# Reading a minibinder's interface with CutA, mutation by mutation

An arginine sits on a loop just past a helix of CutA, a bacterial divalent-cation tolerance protein, offering a binder both a charged tip and a long flank to lean on. Our starting design, a 90-residue minibinder, meets it with side chains from two helices, while the binder's tail reaches a patch of aromatic and acidic target residues.

Target sequence: MKNSFVTVFCTVPDAKTGRKIAKALVKSRLAACVNIISGINSIYIWDGKLCDDAENLLVIKTRGSLFGELAEKIKQNHPYATPEIICLPIINGNKEYLKWLAHNT

Starting binder: NSGLSDEQQSAMLQRQIDLLEEQQAAKFAVLDKLLAEAEGRGDKAGAAYVKELLRQVRRYYIRLIITLDRRQRAVQERMDRAAGIKPPRR

Computed backbone of the complex, before any changes:
Amino acid sequence: MKNSFVTVFCTVPDAKTGRKIAKALVKSRLAACVNIISGINSIYIWDGKLCDDAENLLVIKTRGSLFGELAEKIKQNHPYATPEIICLPIINGNKEYLKWLAHNT
Amino acid sequence: NSGLSDEQQSAMLQRQIDLLEEQQAAKFAVLDKLLAEAEGRGDKAGAAYVKELLRQVRRYYIRLIITLDRRQRAVQERMDRAAGIKPPRR
């Protein structure tokens, strides 16, 4: 689909990191919008131990065609060795919002 | 060889990134105004042309900035290793 849009999820350790990445993505028009959700808990096994970390979630709206450059920009500004950067298609959206999204990317 | 410390190299790269971001923002501001004008008069072909210029400006600057980002990250990784700082998990 020529104008495919996506939501990208990215977990960051704190609000400062999230704001830095969000501003960089929007200023370069790699993303139209980034929501920053504080107060998430990330529960996982690492090095044989159960971890429960307070983190923040970035909800990023952009074009599917920009994902590669967007992911690279995130990786260069992310403190983790293997940051969570995953992509889901936006299968529908209100027409005016999607036009705004396209206009800003 | 520049003779710069890692800290000096990181600061220089950040100034270069900031300058490129300022230049990109200035070009976006001009093109956004032209786009708004074309849309306001119903000029669909003109609006499409300006949208293509916006995409070209984005591509040009992001390729330059990512190159500098990579260099700055490499400098930071060297400084972290020298200080005994291990990368965070995931």

Every structure and outcome here is a computational prediction, and none has been tested in the lab. Each design mutates the current lead, meaning the best binder so far, and is compared with it. Mutations always refer to the binder.

## Design 1: F28E/R73K

F28, on the binder's first helix, rests against target S28 and R29. R73, on the second, touches target Q76 and hydrogen-bonds to the backbone of K75 and H78. The binder bearing F28E/R73K is predicted to engage the target far less tightly than the current lead does. No reliable pose emerges, and the two mutations' effects cannot be separated.

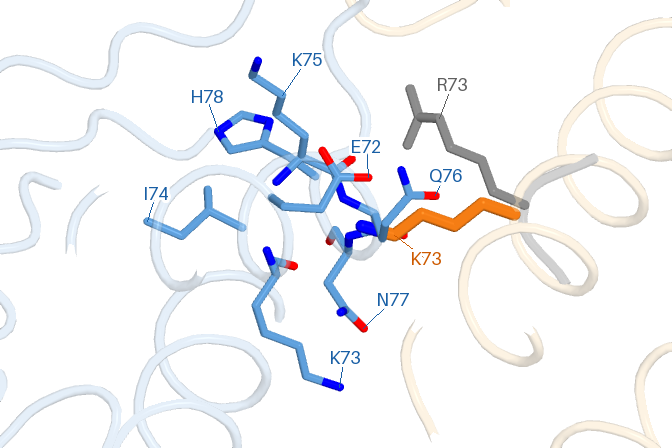
R73K near target K75, Q76 and H78, with the old side chain gray, the new one orange and target residues blue. Only one of the repeated predictions is pictured each time, with dashes for its possible hydrogen bonds; the text follows the consensus of the predictions, so the two can differ.

## Design 2: Q24R/R73K

Q24, on the first helix, only grazes target K27 and S28, while R73 reaches the target backbone. So, Q24R/R73K versus the current lead: the variant is predicted to bind far more weakly. It has no dependable placement on CutA, and either mutation, or both, could be responsible.

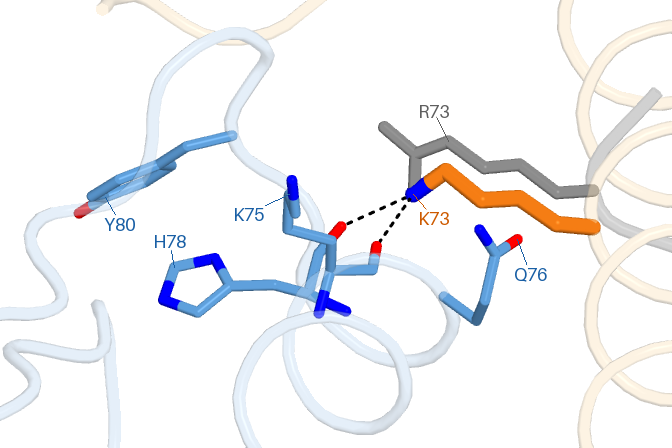
R73K beside target K75, Q76, H78 and Y80.

## Design 3: F28P

Proline replaces the ring that lies against target S28 and R29. F28P renders the binder far less potent at binding the target in the prediction. The complex is too uncertain to inspect, but proline both removes the ring and tends to disrupt helices, and either could hurt.

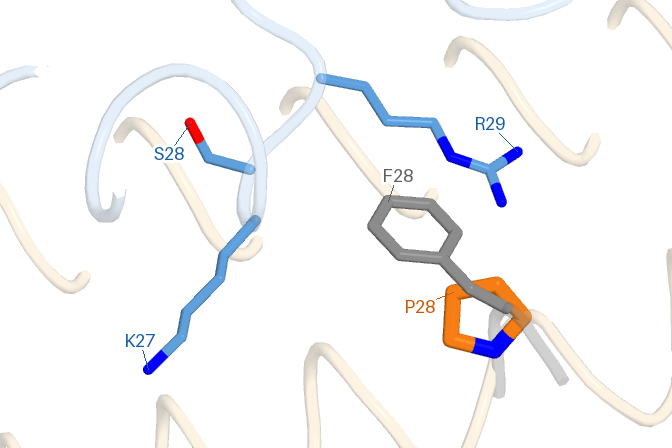
F28P with target K27, S28 and R29.

## Design 4: L35R

L35, further along the first helix, touches target H103. The predicted affinity for L35R shows a steep decline from the current lead. No convincing bound arrangement appears. Perhaps a long, positively charged side chain is hard to accommodate beside that histidine.

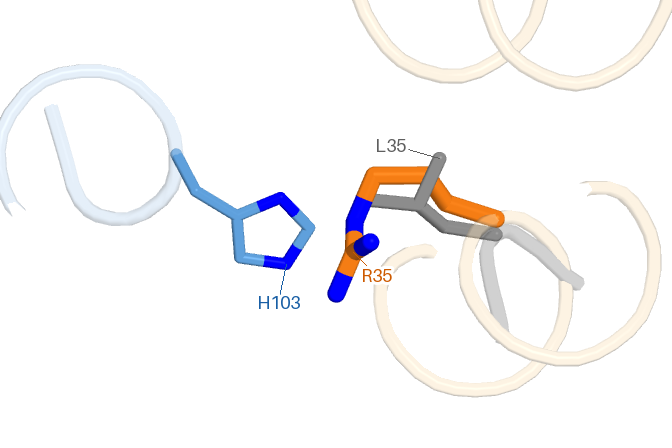
L35R next to target H103.

## Design 5: P88E

P88, in the binder's tail, leans on target Y80. With P88E, the computed affinity for the target stays about where it was. The glutamate touches target P79 instead, apparently trading one contact for a comparable one. The starting design remains the current lead.

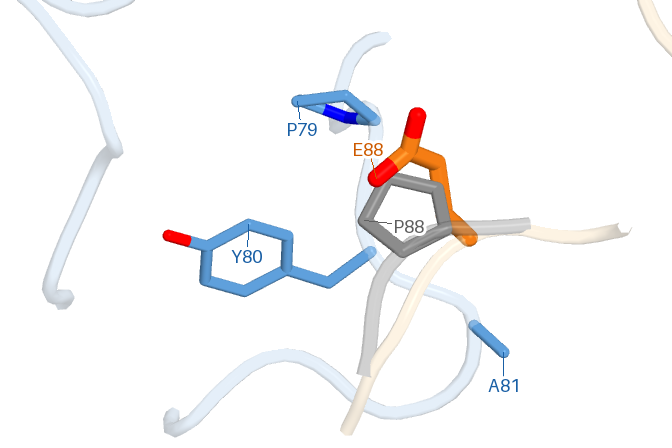
P88E with target P79, Y80 and A81.

## Design 6: F28Y/D69H

F28 contacts target S28 and R29, while D69, on the second helix, forms a salt bridge with target K73 and touches Q76. The binder bearing F28Y/D69H is expected to engage CutA much less tightly than the current lead does. Its pose is unresolved. The added hydroxyl, the lost negative charge or both could be the cause.

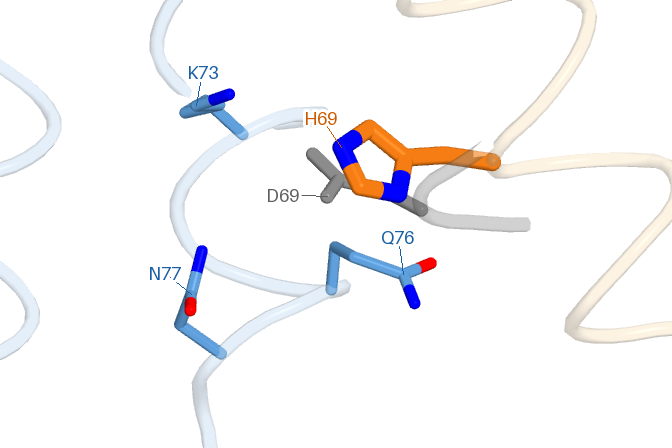
D69H with target K73, Q76 and N77.

## Design 7: P88K

The tail proline beside target Y80 now becomes lysine. Set against the current lead, the P88K variant is predicted to bind tighter. K88 keeps the contact with target Y80, and two backbone-to-backbone hydrogen bonds appear: binder K88 to target A81, and binder R89 to target T82.

Removing proline may free the tail to pair with the target's loop. Glutamate brought no such gain, though, so the side chain probably matters too. P88K is carried forward.

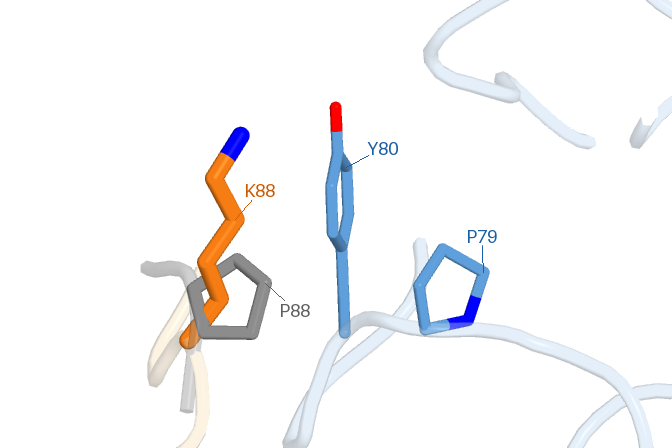
P88K beside target P79 and Y80.

## Design 8: D69H

This time the aspartate that pairs with target K73 changes alone. D69H leaves the binder far less potent in predicted binding. There is no trustworthy pose, but histidine is bulkier and mostly neutral, so losing the salt bridge is a likely explanation.

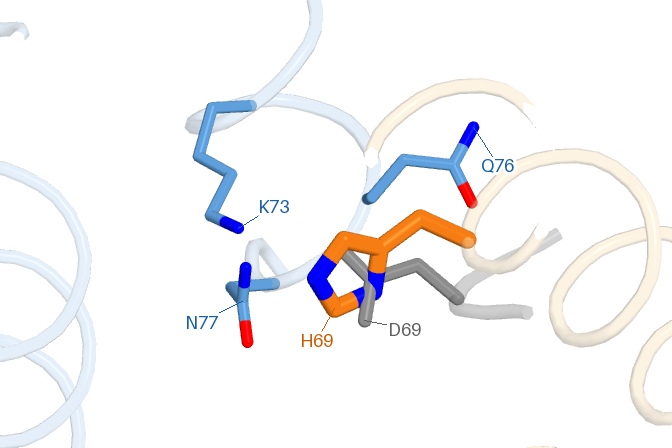
D69H near target K73, Q76 and N77.

## Design 9: I62F

In the current lead, I62 on the second helix sits against target L30 and E69. The affinity forecast for I62F is a large improvement. The phenylalanine keeps both neighbours and adds target E72, while binder I66 gains a contact with target Q76. The broader ring plausibly covers more of the leucine and the glutamates' carbon stems. I62F joins P88K in the current lead.

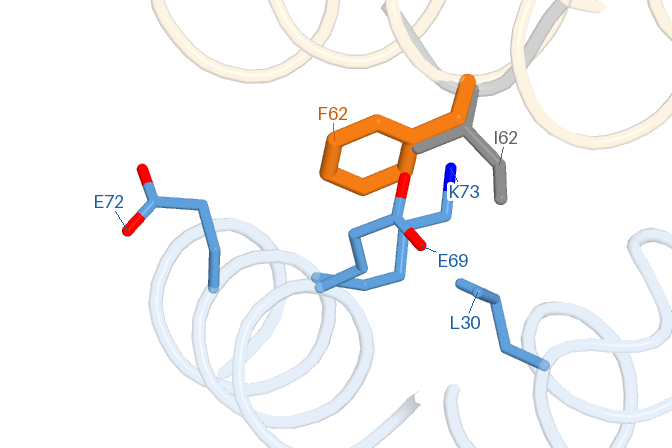
I62F among target L30, E69, E72 and K73.

## Design 10: R58N

R58, one helical turn away, lies along target R29 and L66. With R58N, the modelled affinity falls sharply. The binder can no longer be placed with confidence. Asparagine is probably too short to cover the surface that arginine's long chain reaches.

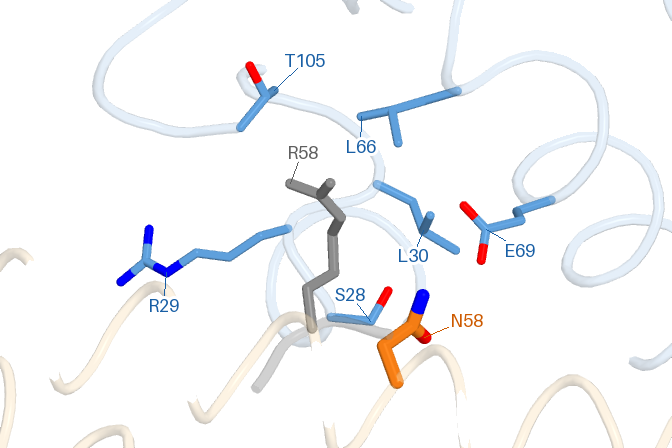
R58N with target residues including R29, L30 and L66.

## Design 11: R73L

Binder R73 now hydrogen-bonds to the backbone of target K75, H78 and Y80, and touches Q76. The binder bearing R73L is predicted to engage the target about as tightly as the current lead does. Leucine retains only the contact with target Q76, suggesting that those hydrogen bonds add little net benefit. The mutation is not kept.

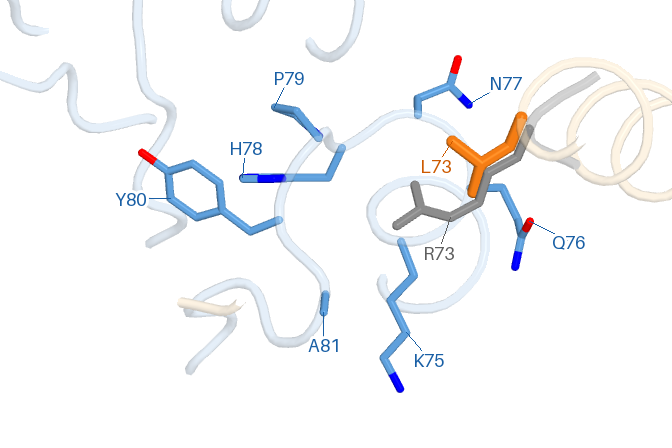
R73L beside the target stretch from K75 to A81.

## Design 12: L34Q/R73K

L34, on the first helix, has no lasting contact with CutA, while R73 has the backbone bonds just described. So, L34Q/R73K versus the current lead: the variant binds tighter in the prediction. Q34 also stays clear of the target. Binder K73 keeps just the bond to target K75 and the contact with Q76.

These contacts don't explain the gain, and neither mutation can claim it alone. Both are carried forward. Lysine is evidently acceptable here, which hints that its partners drove the losses in designs 1 and 2, although the background differed.

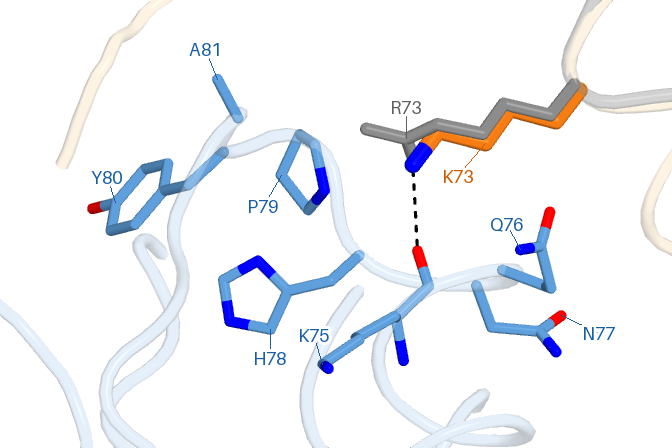
R73K alongside target residues K75 through A81.

## Design 13: I65R

I65, on the second helix, just brushes target K73. For I65R, predicted affinity marks a decline from the current lead. The arginine puts a positive charge close to that target lysine, so repulsion is the likely cost.

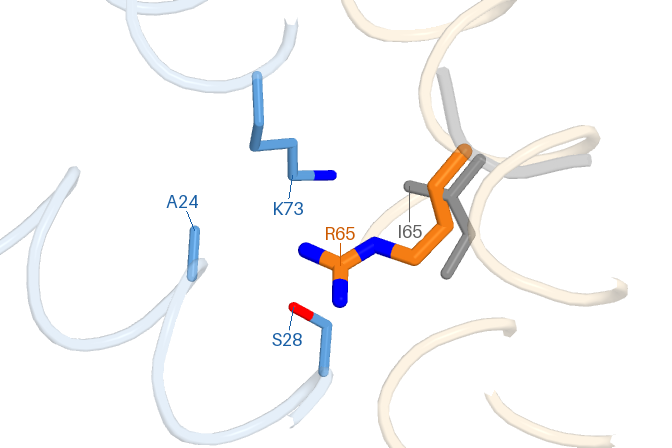
I65R with target A24, S28 and K73.

## Design 14: F28L

Leucine, also hydrophobic, replaces the ring against target S28 and R29. With F28L, the expected affinity drops a long way. L28 only skims target K27 and S28. Binder E21 switches its salt bridge from target K27 to target K73, R58 trades target L66 for L30, and F62 loses target L30. The ring may therefore help seat both helices.

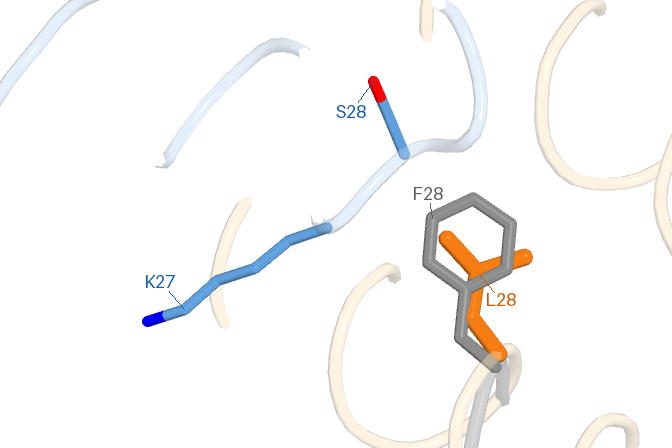
F28L next to target K27 and S28.

## Design 15: F28E

The same phenylalanine, against target S28 and R29, becomes glutamate, now without a second mutation. F28E is predicted to render the binder much less potent at binding CutA. No clear pose results. An acid might seem a natural partner for target R29, but this spot appears to prefer a flat, nonpolar face.

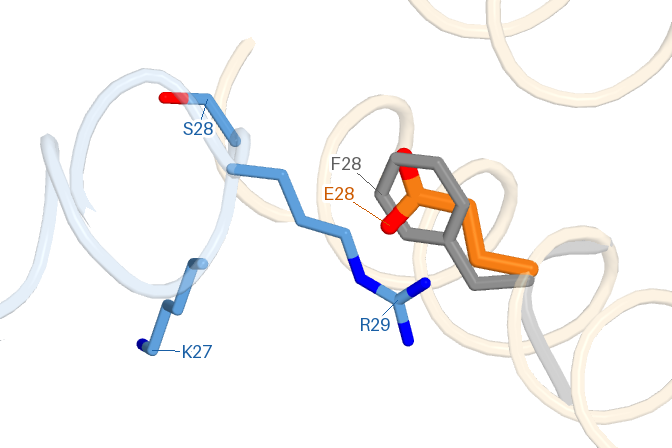
F28E near target K27, S28 and R29.

## Design 16: L19A

L19, on the first helix, makes no consistent target contact. The computed affinity for L19A shows no real departure from the current lead. Alanine makes none either, as fits a position outside the interface, and the lead is unchanged.

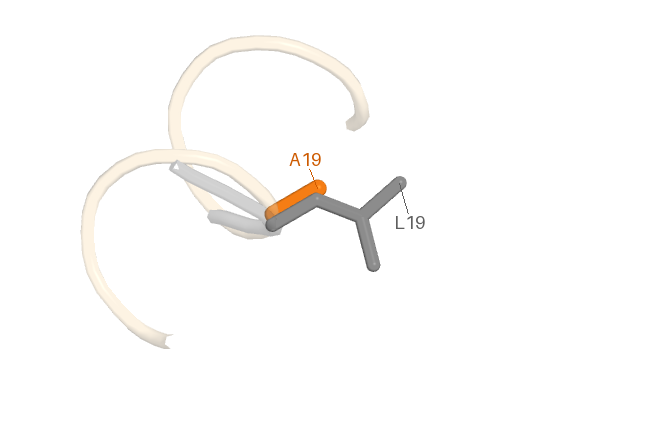
L19A, with no target residue close enough to draw.

## Design 17: K73Q

Binder K73 bonds to the backbone of target K75 and rests on Q76. With K73Q, predicted affinity holds roughly steady. Glutamine keeps both contacts and adds a hydrogen bond to the backbone of target H78. A positive charge seems unnecessary here, but the current lead keeps its lysine.

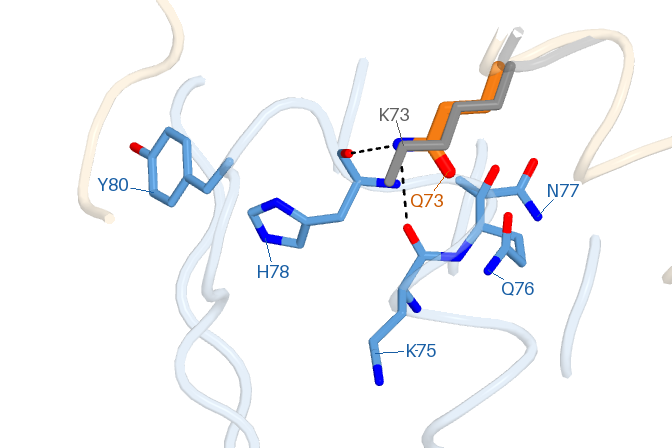
K73Q with target K75, Q76, N77, H78 and Y80.

## Design 18: L35G

Glycine removes the side chain that touches target H103. The binder bearing L35G is modelled as engaging the target about as tightly as the current lead does. That contact disappears, as does binder E21's salt bridge to target K27, while R58 gains a hydrogen bond to the backbone of target R29.

Leucine thus looks dispensable, and the earlier L35R loss more likely reflects what arginine introduced. L35G is not adopted.

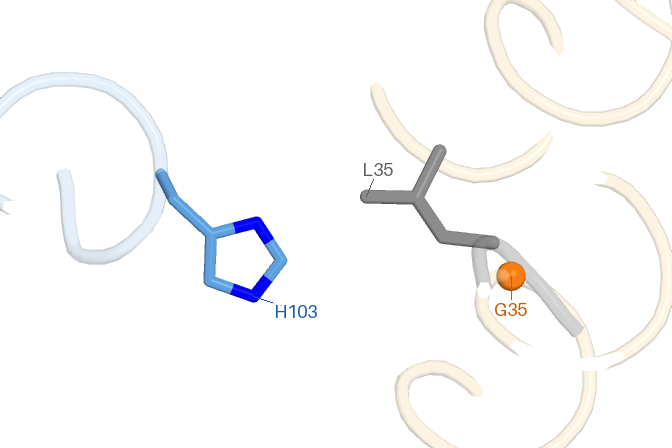
L35G beside target H103.

## Design 19: Q56K/V75A

Q56 and V75 both lie on the second helix, without persistent target contacts. Compared with the current lead, the Q56K/V75A variant is predicted to bind far more weakly. Neither new residue settles against CutA, yet the interface shifts: among other changes, binder E21 moves from target K27 to target K73, F62 loses target L30, and I66 loses target K73. The effect looks indirect and cannot be assigned to either mutation.

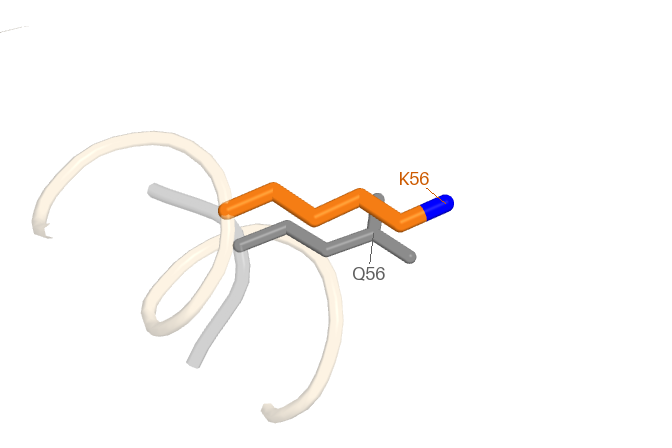
Q56K, with no target residue near enough to show.

## The final design: L34Q/I62F/R73K/P88K

Design 12 ranks best overall, and is predicted to bind far more tightly than the starting design.

Final binder: NSGLSDEQQSAMLQRQIDLLEEQQAAKFAVLDKQLAEAEGRGDKAGAAYVKELLRQVRRYYFRLIITLDRRQKAVQERMDRAAGIKPKRR

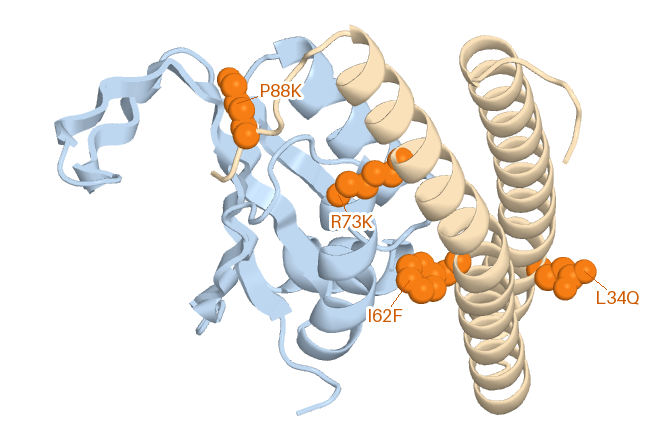
The final complex, with the target pale blue, the binder pale orange and side chains that differ from the start as orange spheres.

## What CutA wants from a binder

The predictions favor phenylalanine at two binder positions: 28, against target S28 and R29, and 62, across target L30, E69 and E72. They also favor a long side chain such as arginine at 58, and an acid at 69 facing target K73. Binder E21, D32 and R70 form further salt bridges with target K27, R29 and E72 respectively, though no design tests them directly.

In the tail, lysine is preferred at 88, with the backbone pairing to target A81 and T82. Binder R89 lies on target W46, and R90 meets target Y44, E55 and E84. Binder position 73 is permissive: arginine, leucine, lysine and glutamine can all touch target Q76. Positions 19 and 35 tolerate smaller residues.

The predictions disfavor proline, glutamate or leucine at binder position 28, asparagine at 58, histidine at 69, and arginine at 35 or 65. They also counsel care away from the interface, where a pair such as Q56K/V75A can be costly without contacting the target.